A single tyrosine, set on a helix of our target, lies at the center of the site we are looking at. Its ring offers a broad face for packing, and its neighbors include prolines, other tyrosines and acidic side chains. The target is a WbqC-like protein from Weeksellaceae, or possibly one domain of it.

Here is the target sequence: MFTFVANHMELNTFSAQYFPPIRFFADFLVQKSPCIDVFENYQKQTYRNRCHILSPNGLQKLVVPIAHTGNRAMKDLQISYAQDWQKEHLRSFEAAYRRSPYFEYYEDDLMPVFEKKHKFLLDLNLEILEQLLSLLQVEKTFSLSESYVESPTRDFRQAYDAKNPVVDLPEYVQVFSEKLHFHPDLSVVDLLFNEGPQSIVYLKNLIQ

And here is our starting minibinder, 76 residues long: MKLTPEQVKSLLEFLAKQKKYKGMGIYIQEQTPEQVLEKPGILFIINKILLRLADMPEYRKKVEKFVKENGIKLDQ

Folding the sequences together gives this model.
Amino acid sequence: MFTFVANHMELNTFSAQYFPPIRFFADFLVQKSPCIDVFENYQKQTYRNRCHILSPNGLQKLVVPIAHTGNRAMKDLQISYAQDWQKEHLRSFEAAYRRSPYFEYYEDDLMPVFEKKHKFLLDLNLEILEQLLSLLQVEKTFSLSESYVESPTRDFRQAYDAKNPVVDLPEYVQVFSEKLHFHPDLSVVDLLFNEGPQSIVYLKNLIQ
Amino acid sequence: MKLTPEQVKSLLEFLAKQKKYKGMGIYIQEQTPEQVLEKPGILFIINKILLRLADMPEYRKKVEKFVKENGIKLDQ
């Protein structure tokens, strides 16, 4: 007979995402020690290389193009610069959010991530995550996996479906919501640019 | 940085008149100065905005006049 000891090392495991949606951020912040699996394979048409914003014309998807080098692991995935996607994304953020209360304040701290041509998508996504945590004034540590996480305690790598975003989030005023209706679960930057210092309060209330 | 409710009101009116950071000035017009002062991190953001404007040639004199007239001290 042996005594079972519940050695619960939580491996609440996430993907590295590009300007992640609000629900991702809320779930990430509630974890004591969230882990980003950098050894997982890239998946097309996911938040790993795209984000959603609310433009004057409705939902807009901003996609980071991927270089076709044969590498599939997130840590090895390379960004393509065949097109000037950085300028396109910057112009899209401006068109969507220049009229928001806080865009011009946060712009100076966030948009410089596009001044460097990152070779790897993972490095871009991690830099953006660190900047967003800093702007939300949240002290959150997280780990990167050292191998593919085969048996996570909670697996968030498939929890955020870009084709079917979460619809049950509390409303806040968005630049175009009076014209277009409220769009839930956009990139957390939609929350940040519209709610500023209150963004962390909104996120914490989701965690309840 | 510490601001009185009267100083916050003056700041919001000042920002709402500028091309840069106008949205923040307008957003807060719907709230009392006391409600603004209760927002997490707001004084840090206000101080940083005023320092940024003071570094811009087109805003430097406006900011210097504003902070002097309203008794506001910026934290470097």

That tyrosine is the target's Y105, and the binder meets it with Y21 from a loop and with I45, K48, I49 and R52 from helix 4. Binder helix 2 lies against the target's P101 and Y102. Every structure and every effect on binding here is computed, and none is measured. At each step we compare a variant with the best so far, which I call the working design. Edits are always in the binder.

We begin with G23F/P40W/K48L. G23 grazes the target's S100 and P101, P40 grazes P197, Q198 and V201, and K48 rests on Y105. The variant ranks far worse than the start, which we keep. It has no reliable placement on the target. The new rings may crowd the interface, but we cannot single out an edit.

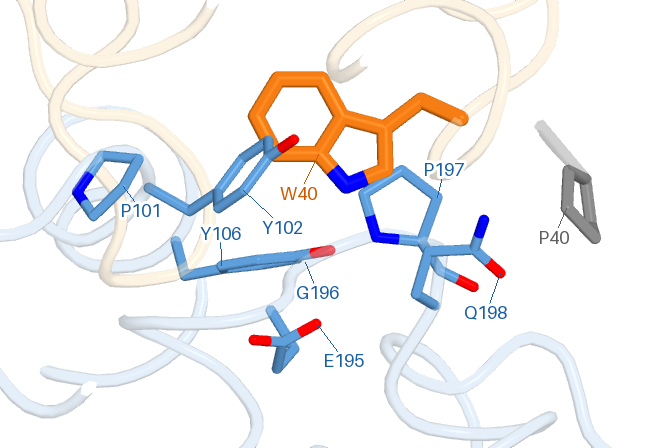
P40W, laid onto the earlier pose near the target's Y102, P197 and Q198, with the old side chain gray, the new one orange and target residues blue. These views use one predicted model apiece and draw its polar contacts as dashes; the text follows the consensus of the predictions, so the two can differ.

Step two is K39I, at a loop lysine that leans on the target's Q198. Predicted affinity rises sharply, and this becomes the working design. I39 covers P197 as well as Q198, although binder R52 loses its salt bridge to the target's D109. A branched hydrocarbon probably suits the nonpolar proline ring better than a flexible, charged chain does.

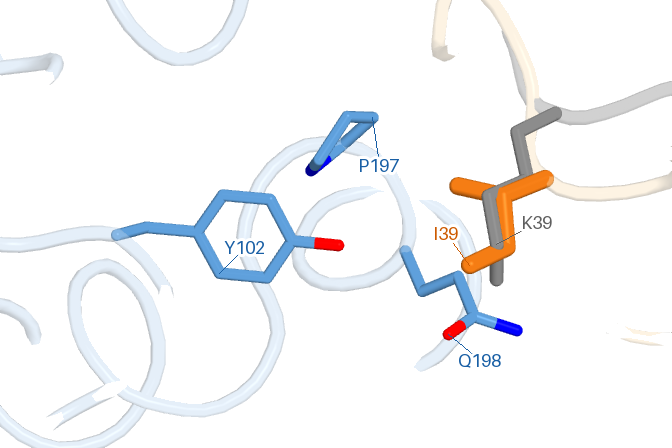
K39I beside the target's Y102, P197 and Q198.

Next comes Y27K/I28L/K61E. On helix 2, Y27 touches the target's P101 and I28 touches P101 and Y102, while K61, on helix 5, has no lasting contact. This variant scores above the working design, so we carry all three edits forward. K27 stays against P101 and forms a salt bridge with E195, while L28 only brushes Y102. Binder M24 trades packing on P101 for a backbone hydrogen bond to it and reaches Y105, and binder Q31 gains a hydrogen bond to Q198. The new charge pair plausibly helps, though the edits share the credit.

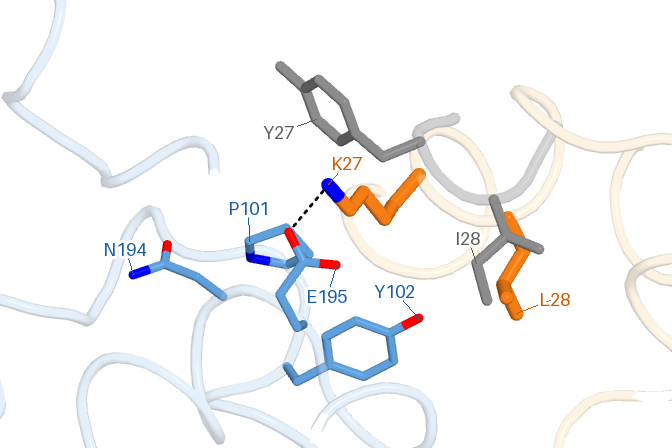
Y27K/I28L near the target's P101, Y102 and E195, with the old binder laid onto the new pose.

Now consider Y21I. This loop tyrosine lies against the target's E104 and Y105 and makes a backbone hydrogen bond with E104. The variant is predicted to bind far worse. No dependable pose emerges, and I infer that a short, branched chain cannot replace the flat ring.

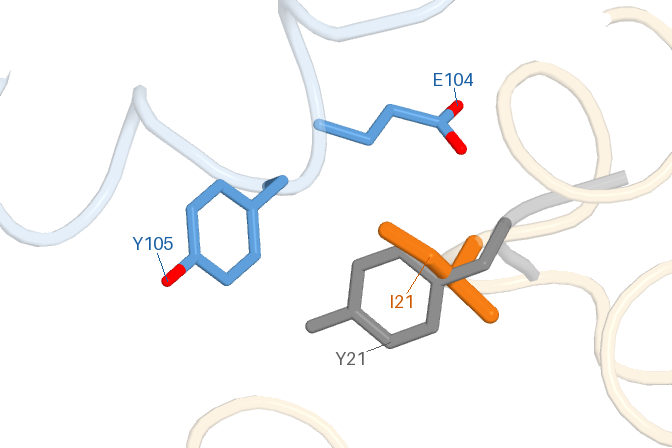
Y21I with the target's E104 and Y105.

Step five, Y21K, replaces the same ring against E104 and Y105. It scores far below the working design, and the binder's placement is again uncertain. Lysine could in principle pair with the glutamate, but that apparently does not make up for lost aromatic packing.

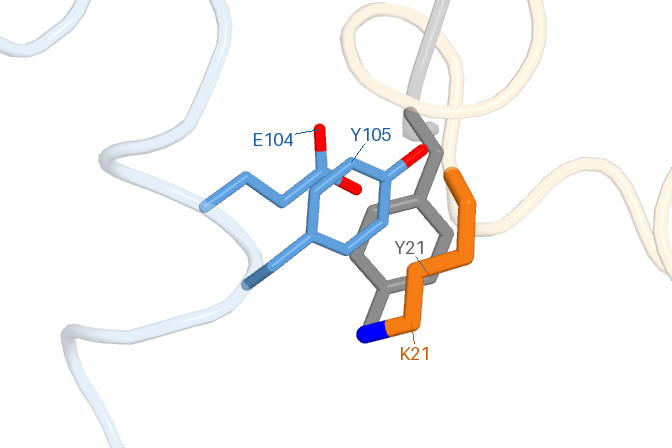
Y21K with the target's E104 and Y105.

We move to helix 4 for I45F, where the isoleucine contacts the target's Y105 and P197. Predicted affinity is about unchanged, and the working design keeps I45. The phenylalanine additionally reaches Y102 and Y106, binder K20 pairs with E104, and binder I42 meets P197. These added contacts do not explain the level result.

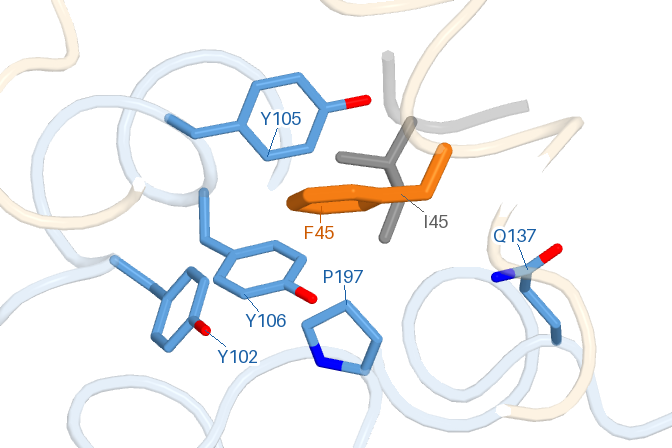
I45F among the target's Y102, Y105, Y106 and P197.

Step seven is Y21S/K48E/I49T. All three original residues touch the target's Y105. Y21 also holds E104, and in the working design K48 forms a salt bridge with D109. The variant ranks worse. S21 loses steady contact, T49 only skims Y105, and E48 keeps its packing without the salt bridge, although binder K20 gains one with E104. Thinner packing and an acid near D109 are likely costs. The contacts do not tell us why the drop is milder than for Y21I or Y21K alone.

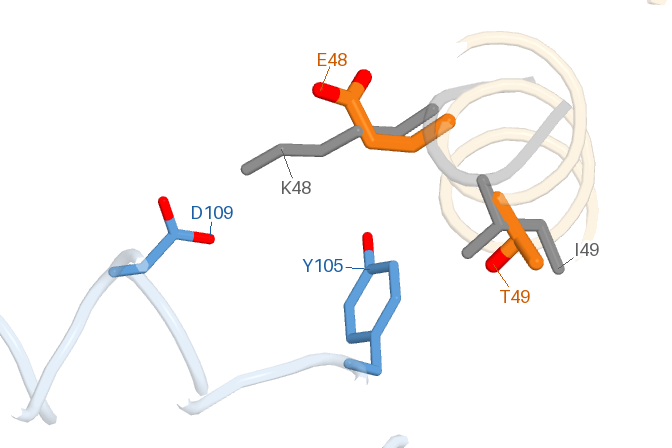
K48E/I49T beside the target's Y105 and D109.

With K20H/K48L, we change a loop lysine that grazes the target's E104, and the lysine that holds Y105 and D109. Predicted affinity falls. H20 packs against E104 and hydrogen-bonds to it, and L48 still lies on Y105, but the D109 salt bridge is gone and binder P40 leaves I200. The lost charge pair may outweigh whatever histidine adds.

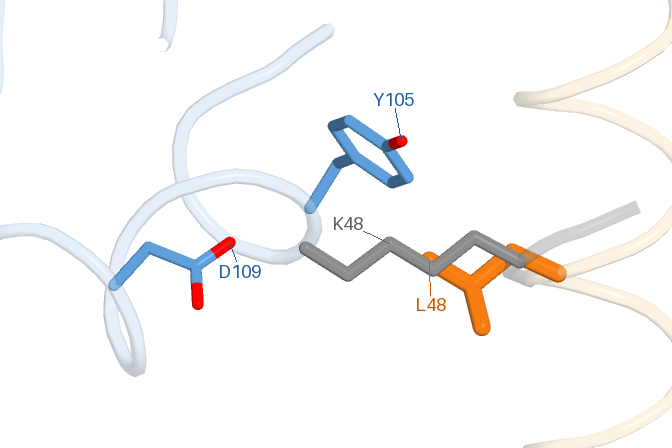
K48L beside the target's Y105 and D109.

Step nine is M24W. This helix 2 methionine nestles against the target's Y102 and Y105, with its backbone hydrogen-bonded to that of P101. The variant ranks far worse, and no trustworthy pose is found. The rigid indole is probably too bulky for a space that flexible methionine fits.

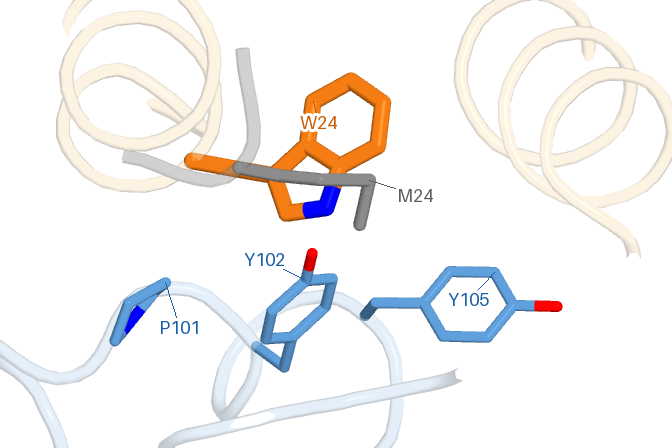
M24W near the target's P101, Y102 and Y105.

Back on helix 4, we have F44Y/R52S. F44 brushes the target's Y105 and Q137. R52 packs against Y105, hydrogen-bonds to its backbone and, in the current model, pairs with D109 again. The variant scores about level with the working design, which stays. Y44 remains peripheral and S52 makes no lasting contact, suggesting that the arginine matters less than its contacts imply, perhaps because K48 also serves D109.

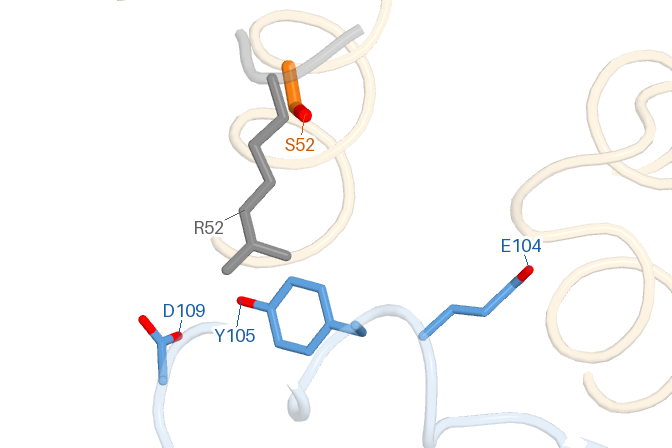
R52S near the target's E104, Y105 and D109.

Step eleven is G23W/L28W/K48N. G23 and L28 lightly touch the target's P101 and Y102, respectively, and K48 holds Y105 and D109. This combination is predicted to bind worse. W23 reaches R99, W28 packs and hydrogen-bonds with Y102, and N48 hydrogen-bonds to Y105. But the salt bridges to D109 and E195 disappear, as do the hydrogen bonds from binder M24 and Q31. The large rings may be shifting helix 2, buying new contacts at the expense of existing ones.

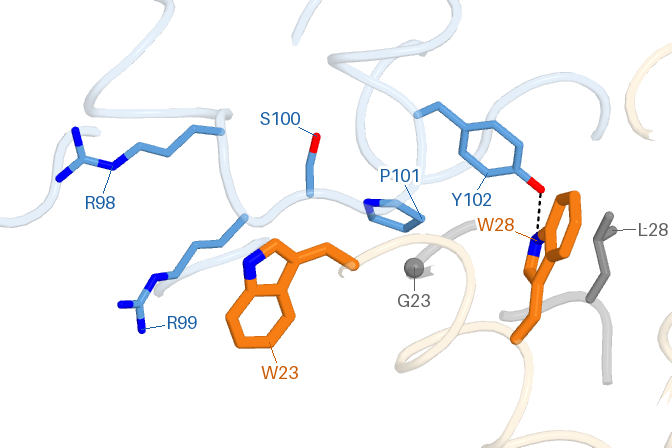
G23W/L28W along the target's R99, P101 and Y102.

Then comes Q31M/K48L. Q31, in a loop, hydrogen-bonds to the target's Q198, while K48 has its usual partners, Y105 and D109. Predicted affinity falls steeply. M31 hardly reaches Q198, L48 keeps only the packing, and binder P40 again leaves I200. Since K20H/K48L costs less, the glutamine's hydrogen bond may matter, though H20 could also have softened that earlier loss.

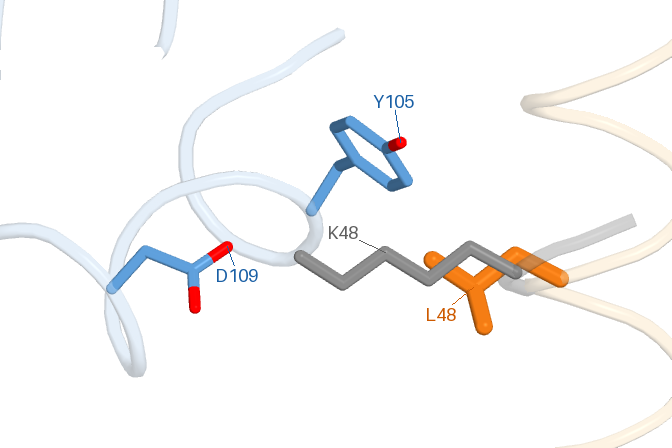
K48L with the target's Y105 and D109.

Step thirteen is I45F/I49A. These isoleucines sit a helical turn apart, both on the target's Y105, with I45 also on P197. The pair ranks better and joins the working design. F45 contacts Y102, Y105, Y106 and P197 and makes a backbone hydrogen bond with Y105, which A49 still touches. Binder I42 and F44 settle against P197 and Q137, respectively, while R52 stops packing on Y105. Recall that I45F alone changes little. The smaller neighbor may let the ring seat better, although we have not seen I49A by itself.

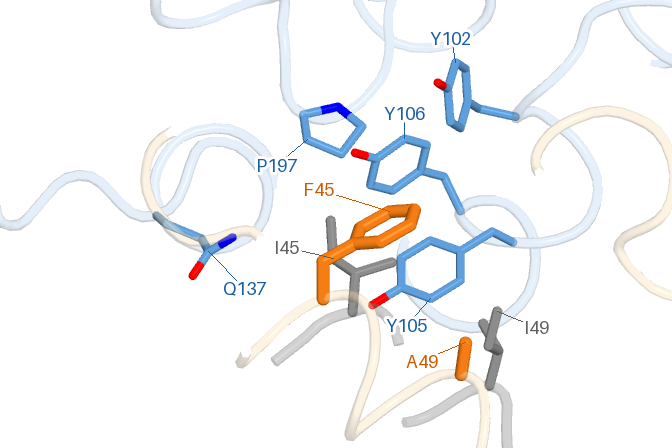
I45F/I49A among the target's Y102, Y105, Y106 and P197.

Now take K20E/Y21W/K48S. K20 and Y21 lie against the target's E104, Y21 and K48 against Y105, and K48 pairs with D109. The variant scores far below the working design. The binder adopts a different pose, with W21 on Q137, S48 just reaching it, and E20 grazing D109, S134 and L135. Removing positive charge beside an acidic patch while enlarging the ring plausibly undoes the original fit.

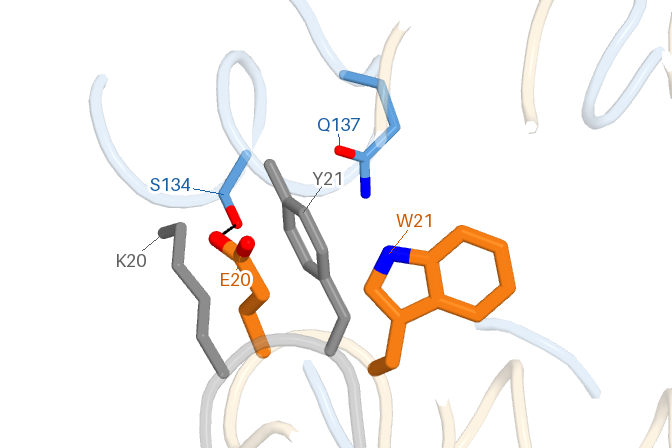
K20E/Y21W near the target's S134 and Q137, with the old binder laid onto the new pose.

Step fifteen is F45W/K48M. F45 sits among the target's Y102, Y105, Y106 and P197, and K48 spans Y105 and D109. It ranks worse. W45 keeps much of the packing and hydrogen-bonds to Y106, but loses the backbone bond with Y105. M48 scarcely touches Y105 and cannot form the salt bridge, and binder F44 leaves Q137. Either the extra bulk or the missing charge could be responsible.

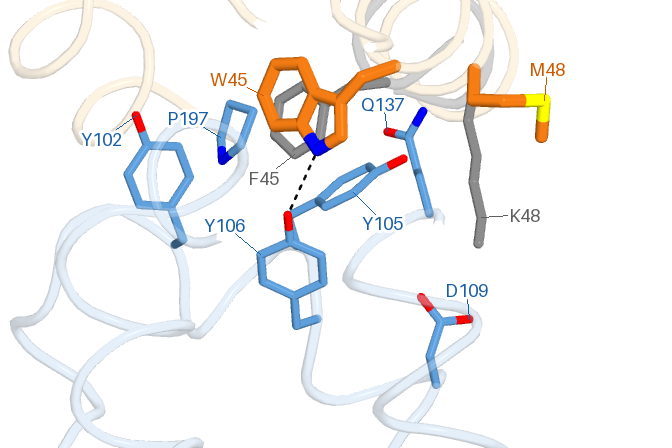
F45W/K48M with the target's Y102, Y105, Y106, D109 and P197.

We return to helix 2 for L28K, at a leucine that only skims the target's Y102. Predicted affinity falls a long way. K28 has no steady target contact, and losing so light a touch hardly explains the result. Perhaps the leucine supports the binder's own packing, where a charge would be costly.

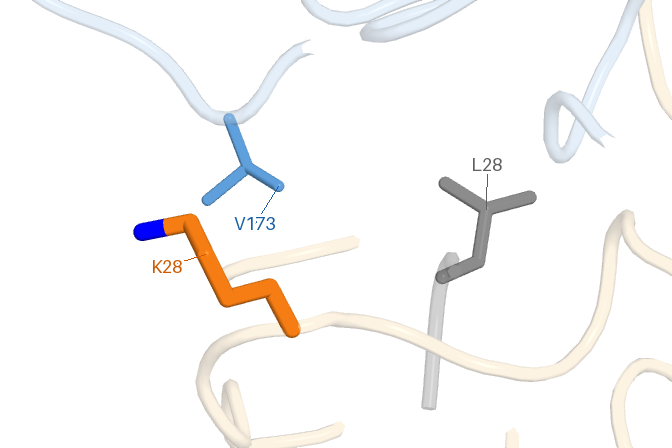
L28K and the target's V173, with the old binder laid onto the new pose.

Step seventeen is K20R/M24F/F45A. K20 touches the target's E104, M24 holds P101, Y102 and Y105, and F45 lies between the tyrosines and P197. The variant is predicted to bind far worse. R20 forms a salt bridge with E104 and F24 preserves the methionine's contacts, but A45 reaches only Y105, and binder G41 loses a backbone hydrogen bond to Q137. The space left at 45 is the likeliest cause, though that edit is not isolated.

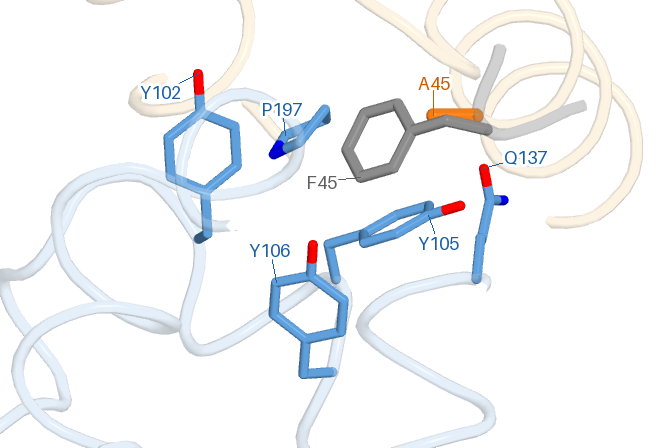
F45A among the target's Y102, Y105, Y106 and P197.

Next is Y21F/M24V. Y21 rests on the target's E104 and Y105, and M24 on Y102 and Y105, with its backbone bonded to P101. The variant ranks about the same, so the working design stands. F21 reproduces the tyrosine's contacts, suggesting that the hydroxyl is dispensable. V24 gives up Y105 but keeps Y102 and the backbone bond, and binder K20 gains a salt bridge with E104.

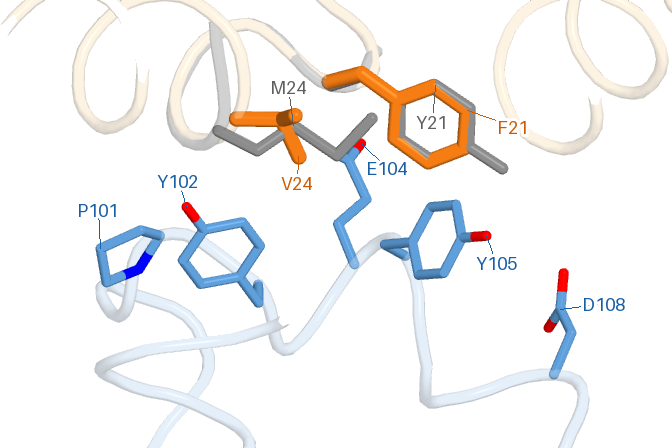
Y21F/M24V near the target's P101, Y102, E104 and Y105.

The best design overall therefore carries Y27K/I28L/K39I/I45F/I49A/K61E. It ranks far better than the start, and its interface is predicted with confidence.

Here is its sequence: MKLTPEQVKSLLEFLAKQKKYKGMGIKLQEQTPEQVLEIPGILFFINKALLRLADMPEYREKVEKFVKENGIKLDQ

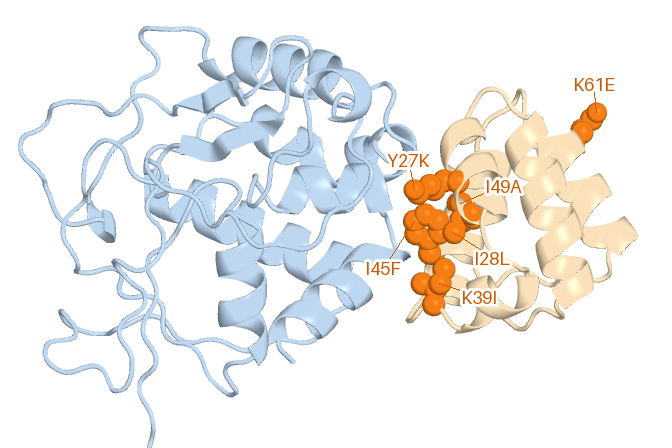
The whole final complex, with the target pale blue, the binder pale orange and side chains that differ from the start as orange spheres.

So what does this target want from a binder? The predictions favor well-fitted nonpolar packing around its Y105 and P197. On the binder, that means phenylalanine at 45 together with a small alanine at 49, isoleucine at 39, and tyrosine or phenylalanine at 21. Position 24 suits a moderate hydrophobic side chain, with its backbone bonded to the target's P101. Around that core, the favored designs keep lysine at 48 for D109, lysine at 27 for E195 and glutamine at 31 for Q198, although the evidence for these comes from combined edits. The arginine at 52 appears replaceable.

The predictions disfavor isoleucine or lysine at 21, tryptophan at 24 and lysine at 28. Combinations that put alanine or tryptophan at 45 also rank worse, as does every one that replaces K48. Extra contacts alone do not assure higher predicted affinity, so size each side chain to its space and keep the charges that complement the target's acidic rim.